Substitutions in a minibinder against a bacterial NifU family protein

The target is a bacterial SUF system NifU family Fe-S cluster assembly protein.

Target sequence: MTAGKPAGIPEPQLDDLYQEIIFDHYRSPRNKGPMPDAMVSCQQDNPFCGDEITVELKVADGVVSDLMFDGRGCSISQASASMMTEELQGKPVDEALEFAAHFRGLMQGKDDDGEWDELGDLEALKGVTKFAVRVKCATLAWSTFAEAAGQASHDG

Starting binder sequence: HESPEEEFLRQLRQLFRFFRKMAARFARDYLASPSPEGLREFRRDMEFLDNFFAEPLEDIIALYLANQ

Backbone model:
Amino acid sequence: MTAGKPAGIPEPQLDDLYQEIIFDHYRSPRNKGPMPDAMVSCQQDNPFCGDEITVELKVADGVVSDLMFDGRGCSISQASASMMTEELQGKPVDEALEFAAHFRGLMQGKDDDGEWDELGDLEALKGVTKFAVRVKCATLAWSTFAEAAGQASHDG
Amino acid sequence: HESPEEEFLRQLRQLFRFFRKMAARFARDYLASPSPEGLREFRRDMEFLDNFFAEPLEDIIALYLANQ
């Protein structure tokens, strides 16, 4: 058994798993569609590729009780939005906002060793960080959520 | 040590390997129990796969050009 390389060269054998996770969320998005009776509805777009994400939510007792997305865009923006709804639904609003800010930081290169390891399916997006245009795709839903959740907190 | 050309070819090979794997899986799923509904699912799955393939291909090209 050889020791790991000191330079930390990325391991290519994980790319197939990450592509499959991203493709699954793109092909079979979770929580995509309209939300009747949404408390807040926010929409943002990515001017570089035309991605458009709408986030709708409800807050009950300080918790993100319902969370949906809709829109159009590249597979990365759709998959990231799908993963976001699974991660943030059921969280206290403050914790969800902190999680969203943390994820956006990781996508923008504020990486600490091991912080990706506990993100579940979101770890699949780590490889996207080397593609600058895709970083915006991956974070669009999360910034839209932060806007929506901020409005819901002020209303409640 | 990986040159931009080596990275380009490696990433392209990985993308084609993924495409073949998924296409073969969808084909085997349809052929294991053929039906009109299964054929519509196979066509839909292949359409998603085709759209998914085009995006990372453009990213691989852009990464190579950025390293020139």

Every structure and outcome here reflects a computed view of the interface, not a laboratory measurement.

The first variant changes binder Arg10 to Ile in helix 1 and Leu49 to Tyr in helix 2. The predicted effect on binding is strongly unfavorable. Arg10 sits near the like charge of target Lys130, and Leu49 rests against target Phe23. Tyrosine may be too bulky there, but the variant has no reliable pose and the substitutions cannot be separated. The starting design remains the template, the best design so far.

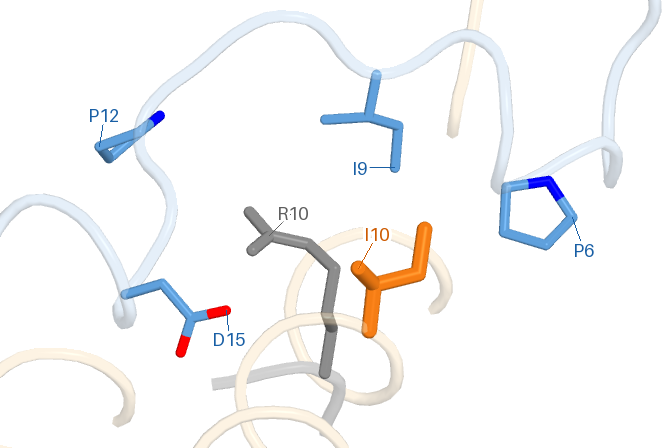
Binder Arg10 to Ile, with the old side chain gray, the new one orange, and target Pro6, Ile9, Pro12 and Asp15 blue. Throughout, dashed lines are the polar contacts of just the one model drawn; the text follows the consensus of the predictions, so the two can differ.

Binder Arg25 to Lys comes with Phe48 to Arg. As far as predicted binding goes, the pair is detrimental. Lys25 does not keep the salt bridge to target Glu20. Arg48 still reaches target Phe23, Tyr26 and Arg27, but brings a positive charge close to that arginine, and binder Phe52 loses target Tyr26. Poorer charge matching at either position could be responsible.

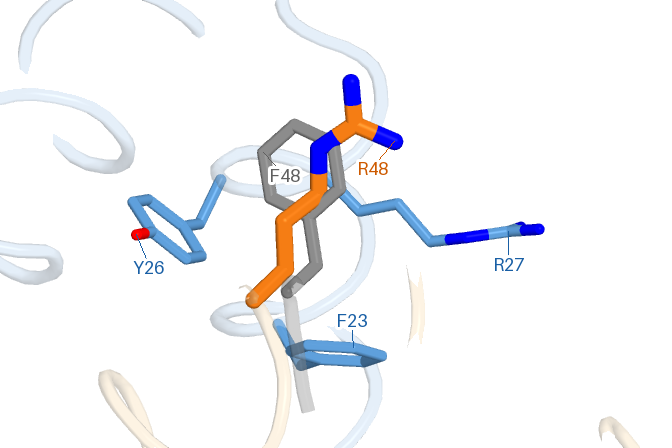
Binder Phe48 to Arg beside target Phe23, Tyr26 and Arg27.

Binder Arg17 to Lys with Glu55 to Tyr appears detrimental to modelled binding. In the template, Arg17 pairs with target Asp16, while Glu55 lies against target Cys74 and Ser75, hydrogen bonding to the serine's backbone and side chain. Tyrosine probably cannot replace that carboxylate, though the variant's placement is too uncertain to tell.

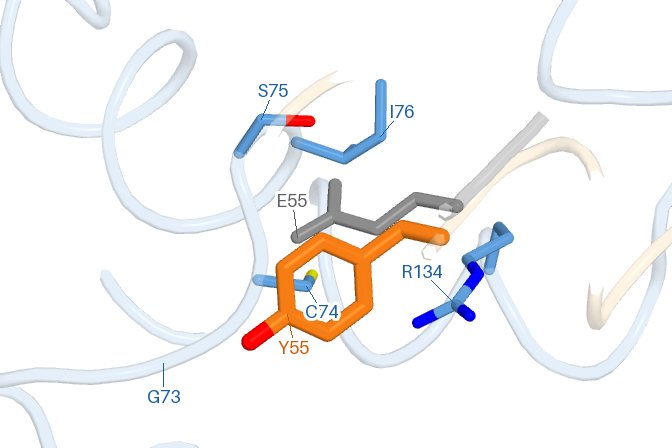
Binder Glu55 to Tyr with target Gly73, Cys74, Ser75, Ile76 and Arg134.

After binder Phe48 to Leu and Asp50 to Asn, both in helix 2, the predicted affinity is higher. Leu48 meets target Phe23, Tyr26 and Arg27 just as phenylalanine does, and position 50 has no lasting target contact in either form. Leucine may fit more comfortably, or removing a negative charge may help; the contacts do not decide. This variant becomes the template.

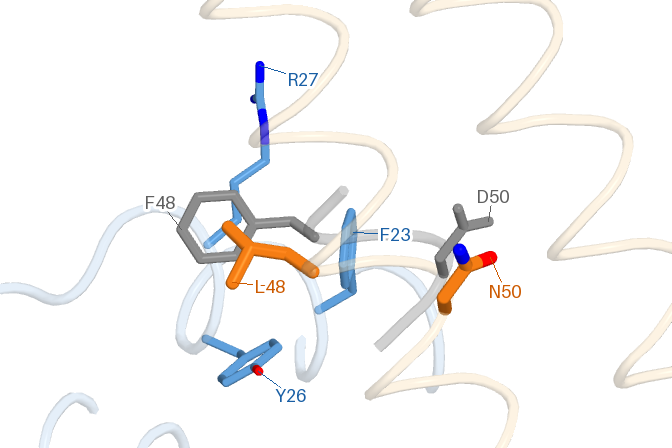
Binder Phe48 to Leu and Asp50 to Asn, with target Phe23, Tyr26 and Arg27.

For binder Glu7 to Thr, early in helix 1, the computed effect on binding is unfavorable. In the current template Glu7 forms a salt bridge with target Lys130, whereas the short, neutral threonine finds no steady partner. Binder Gln14 and Arg17 also lose target Asp15 and Asp16, respectively, suggesting that the bridge helps hold this end of the helix in place.

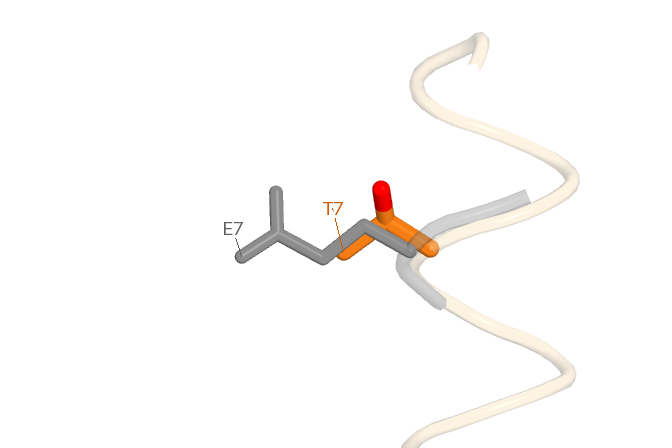
Binder Glu7 to Thr, with the old binder laid onto the new pose and no target residue close enough to draw.

Binder Phe52 to Arg is paired with Glu55 to Leu. In terms of expected binding, this is severely detrimental, and no dependable pose emerges. Phe52 normally nestles among target Gln19, Ile22, Phe23, Tyr26 and Ser75. The variant puts a charge into that partly hydrophobic site and removes the group that hydrogen bonds to target Ser75, so either substitution could be costly.

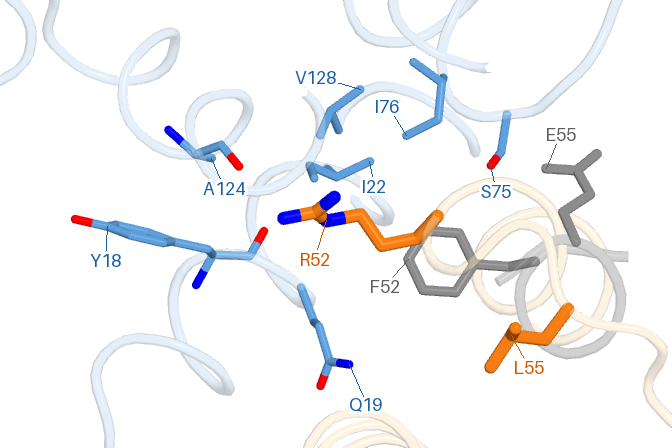
Binder Phe52 to Arg and Glu55 to Leu, laid onto the earlier pose near target Tyr18, Gln19, Ile22, Ser75 and Ile76.

Binder Phe52 to Val with Asp59 to Glu appears highly detrimental to predicted binding. Valine probably underfills the space occupied by the ring. Asp59 touches target Phe131 and forms a salt bridge with target Arg134, and glutamate keeps the charge but extends it farther. The variant cannot be placed reliably, so both explanations are tentative.

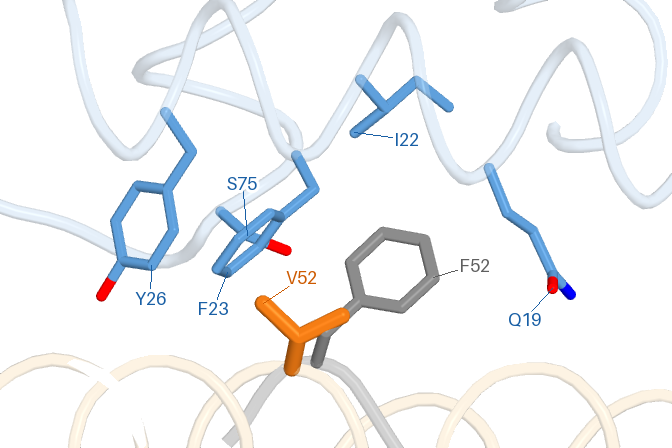
Binder Phe52 to Val among target Gln19, Ile22, Phe23, Tyr26 and Ser75.

After binder Lys21 to Tyr, in helix 1, the computed affinity is lower. The salt bridge to target Glu20 gives way to packing against target Ile9, Glu11 and Pro12, and the binder shifts. Its Phe52, Pro56 and Asp59 pick up target Tyr18, while its Gln14, Arg17 and Phe18 lose target Asp15, Asp16 and Gln19. The new contacts apparently do not repay those losses.

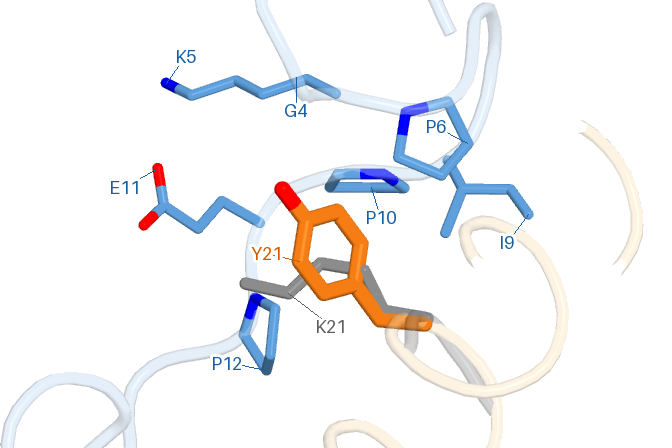
Binder Lys21 to Tyr near target Ile9, Glu11 and Pro12, with the old binder laid onto the new pose.

The prediction for binder Phe26 to Leu with Leu49 to Pro is strongly unfavorable for binding, and the pose is unresolved. Both original residues touch target Phe23, and Phe26 also meets target Arg27. Proline lacks the backbone hydrogen that a helix needs and may distort helix 2, although losing the ring could also matter.

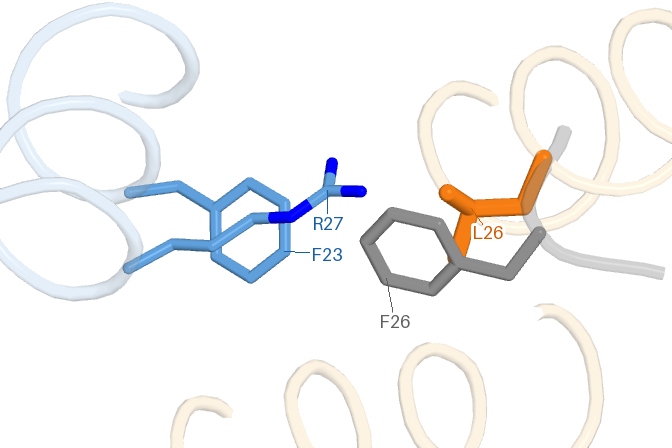
Binder Phe26 to Leu beside target Phe23 and Arg27.

Binder Leu49 to Phe accompanies Glu55 to Asp. As far as modelled binding goes, the combination is detrimental. Phe49 still touches target Phe23, and Asp55 keeps the hydrogen bonds to target Ser75 while trading its packing on target Cys74 and Ser75 for contacts with target Arg134, including a salt bridge. Binder Met22 gains target Glu20, but binder Gln14, Arg17 and Phe18 lose target Asp15, Asp16 and Phe23. The cost may lie in how helix 1 is seated.

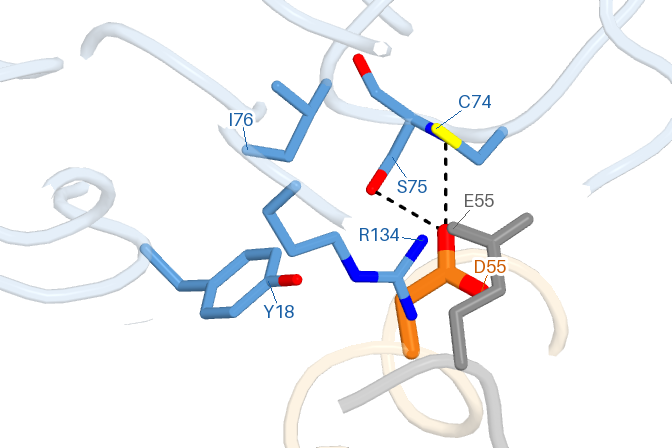
Binder Glu55 to Asp with target Tyr18, Cys74, Ser75, Ile76 and Arg134.

Binder Leu9 to Ala appears beneficial to predicted binding. Neither side chain steadily touches the target. Elsewhere, binder Arg10 loses a salt bridge to target Asp15 and binder Glu55 loses packing against target Ser75, so the contacts do not explain the gain. Alanine's preference for helices may play a part. The substitution joins the template.

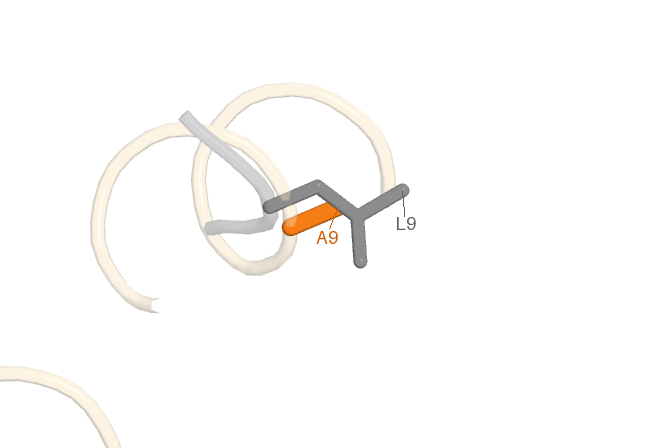
Binder Leu9 to Ala, with no target residue near enough to draw.

After binder Leu48 to Ala, the expected affinity is much lower. Leucine spans target Phe23, Tyr26 and Arg27, but alanine reaches only Phe23. Hydrogen bonds from binder Arg44 to the target Arg27 backbone and from binder Asn51 to target Tyr26 also disappear. Leucine's bulk seems to support this whole stretch of helix 2.

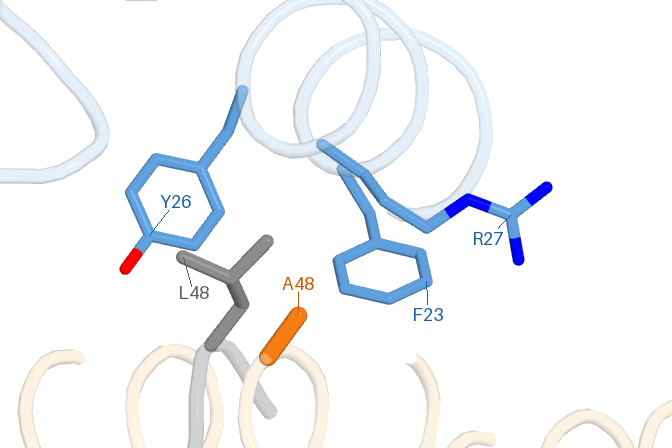
Binder Leu48 to Ala beside target Phe23, Tyr26 and Arg27.

For binder Gln11 to Thr with Pro56 to Gln, the predicted effect on binding is favorable. Gln11 only grazes target Lys130 and Phe131, and Thr11 has no regular partner. Pro56 makes no steady contact, while Gln56 just brushes target Gln19. Such faint contacts explain little; removing a proline may steady helix 2, though that substitution is not tested alone. Both are carried into the template.

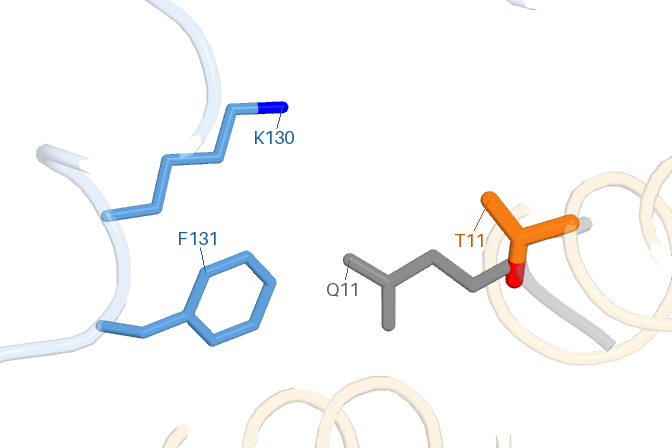
Binder Gln11 to Thr with target Lys130 and Phe131.

Binder Phe52 to Leu is combined with Glu55 to Tyr. For computed binding, the pair is very detrimental, leaving no trustworthy pose. The template's Phe52 contacts target Gln19, Ile22, Phe23 and Ser75. Leucine is hydrophobic but may not cover the same surface, and tyrosine may again disrupt the hydrogen bonds to target Ser75.

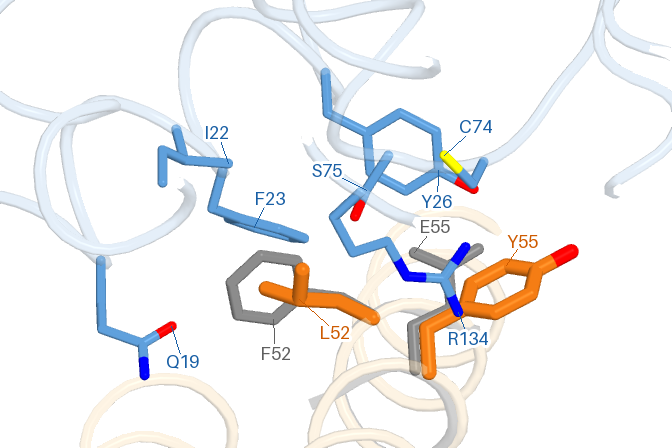
Binder Phe52 to Leu and Glu55 to Tyr, with target Gln19, Ile22, Phe23, Cys74 and Ser75.

Binder Leu48 to Ala with Asn51 to Lys appears strongly detrimental to modelled binding. Ala48 keeps target Phe23 and Arg27 but loses Tyr26, and Lys51 gives up asparagine's light touch on the same ring. The binder moves, bringing its Arg10 to target Lys130 and Phe131 and its Thr11 to target Tyr18. Meanwhile binder Lys21 loses target Glu20, and binder Phe26 and Asp45 stop packing against target Arg27. A weakened hold around position 48 may permit the shift.

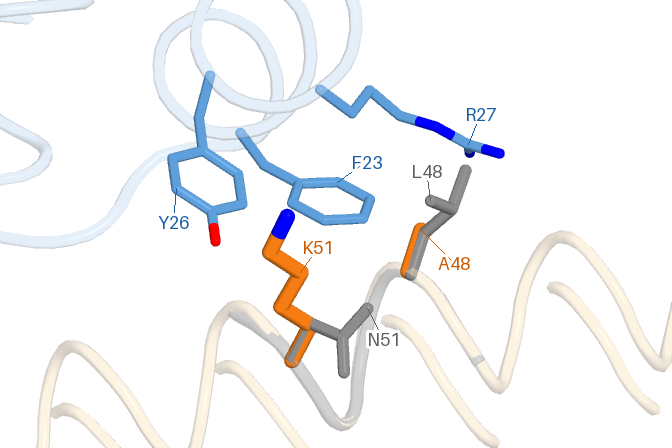
Binder Leu48 to Ala and Asn51 to Lys near target Phe23, Tyr26 and Arg27, with the old binder laid onto the new pose.

After binder Phe18 to Trp and Phe26 to Val, both in helix 1, the predicted affinity is lower. Trp18 retains target Gln19 and Phe23 but exchanges target Glu20 for Asp16, which also gains a salt bridge from binder Lys21. Val26 loses target Phe23 and Arg27. The larger ring at one position seemingly cannot offset the missing ring at the other, or is itself a poor fit.

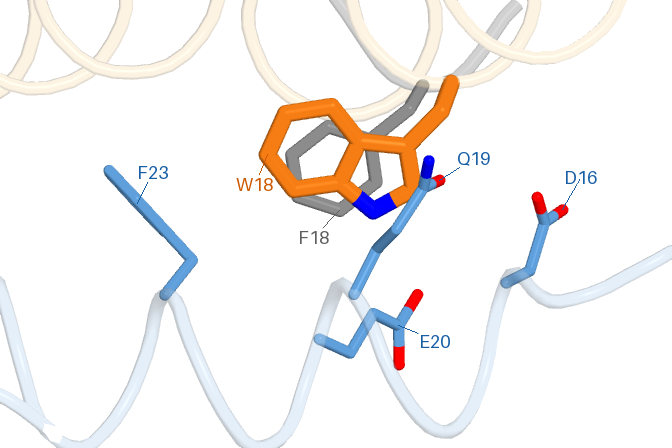
Binder Phe18 to Trp with target Asp16, Gln19, Glu20 and Phe23.

For binder Asp45 to Gln with Glu55 to Trp, the computed effect on binding is strongly unfavorable. Gln45 replaces the salt bridge and packing at target Arg27 with a hydrogen bond. Trp55 lies against target Tyr26, Gly73, Cys74 and Ser75 without glutamate's hydrogen bonds. Binder Leu48 also loses target Phe23, and binder Arg25 approaches the like-charged target Arg27. Broader packing seems a poor exchange for these acidic side chains.

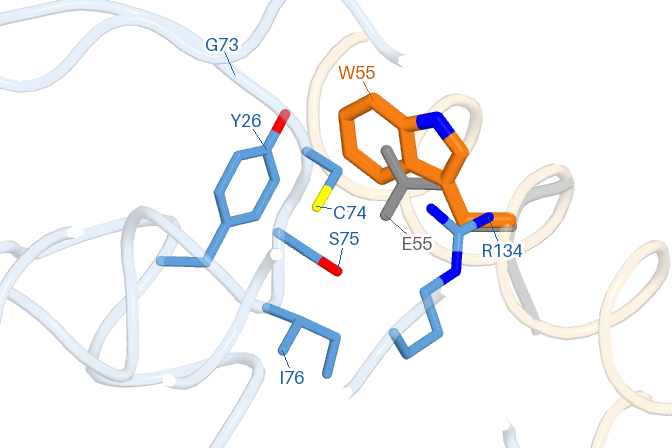
Binder Glu55 to Trp with target Tyr26, Gly73, Cys74, Ser75 and Arg134.

Binder Leu48 to Ala is tried alone again, now on the template carrying Thr11 and Gln56. As far as predicted binding goes, it is detrimental, though less severely than before. Contact again shrinks from target Phe23, Tyr26 and Arg27 to Phe23 alone, consistent with a methyl group being too short for this patch.

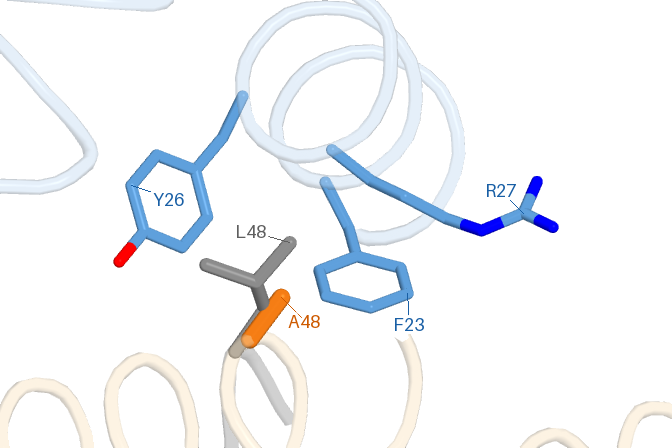
Binder Leu48 to Ala with target Phe23, Tyr26 and Arg27.

Binder Glu55 to Arg with Asp59 to Ala appears highly detrimental to expected binding. The substitutions remove the carboxylates that engage target Ser75 and Arg134, and add a positive charge that the target arginine could repel. This remains an inference, because the variant has no credible pose.

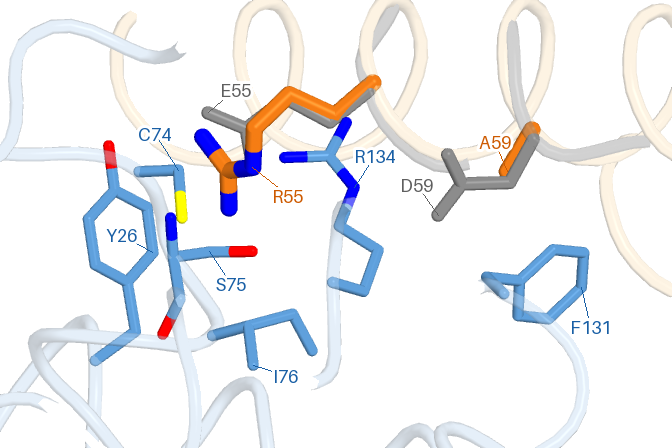
Binder Glu55 to Arg and Asp59 to Ala, laid onto the earlier pose near target Cys74, Ser75, Phe131 and Arg134.

The best design overall carries Leu9 to Ala, Gln11 to Thr, Phe48 to Leu, Asp50 to Asn and Pro56 to Gln. It is predicted to bind far better than the starting design, and its interface is modelled with confidence.

Final binder sequence: HESPEEEFARTLRQLFRFFRKMAARFARDYLASPSPEGLREFRRDMELLNNFFAEQLEDIIALYLANQ

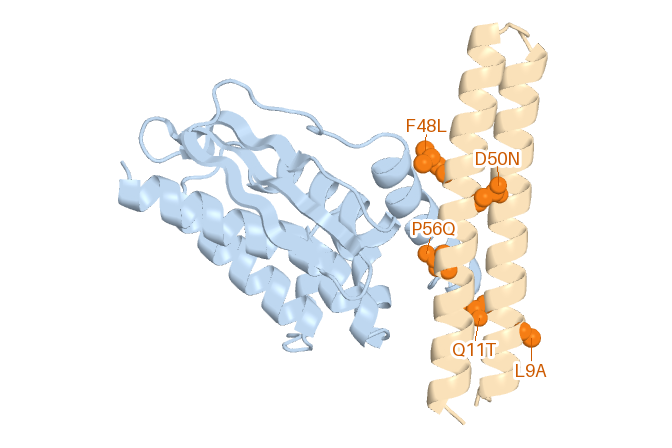
The whole final complex, with the target pale blue, the binder pale orange and side chains that differ from the start as orange spheres.

The predictions favor a hydrophobic cluster around target Phe23, built from binder Phe18, Met22 and Phe26 on helix 1 and Leu48, Leu49 and Phe52 on helix 2. Position 48 does best with a medium-sized nonpolar side chain that also reaches target Tyr26 and Arg27. Phenylalanine looks worth keeping at binder positions 26 and 52, although it is only ever replaced alongside another substitution.

Around that cluster, the predictions favor matched polar partners: binder Lys21 and Arg25 for target Glu20, binder Asp45 for target Arg27, binder Glu55 for target Ser75, and binder Asp59 for target Arg134, with binder Leu63 resting on target Phe131 nearby. Glutamate also fares better than threonine at binder position 7.

They disfavor alanine at binder position 48 and tyrosine at 21, as well as variants that put arginine into the cluster, replace Glu55 or introduce proline into helix 2. The predicted gains all leave the central interface largely intact and mostly involve positions with little target contact, so the helices that present the interface deserve attention too.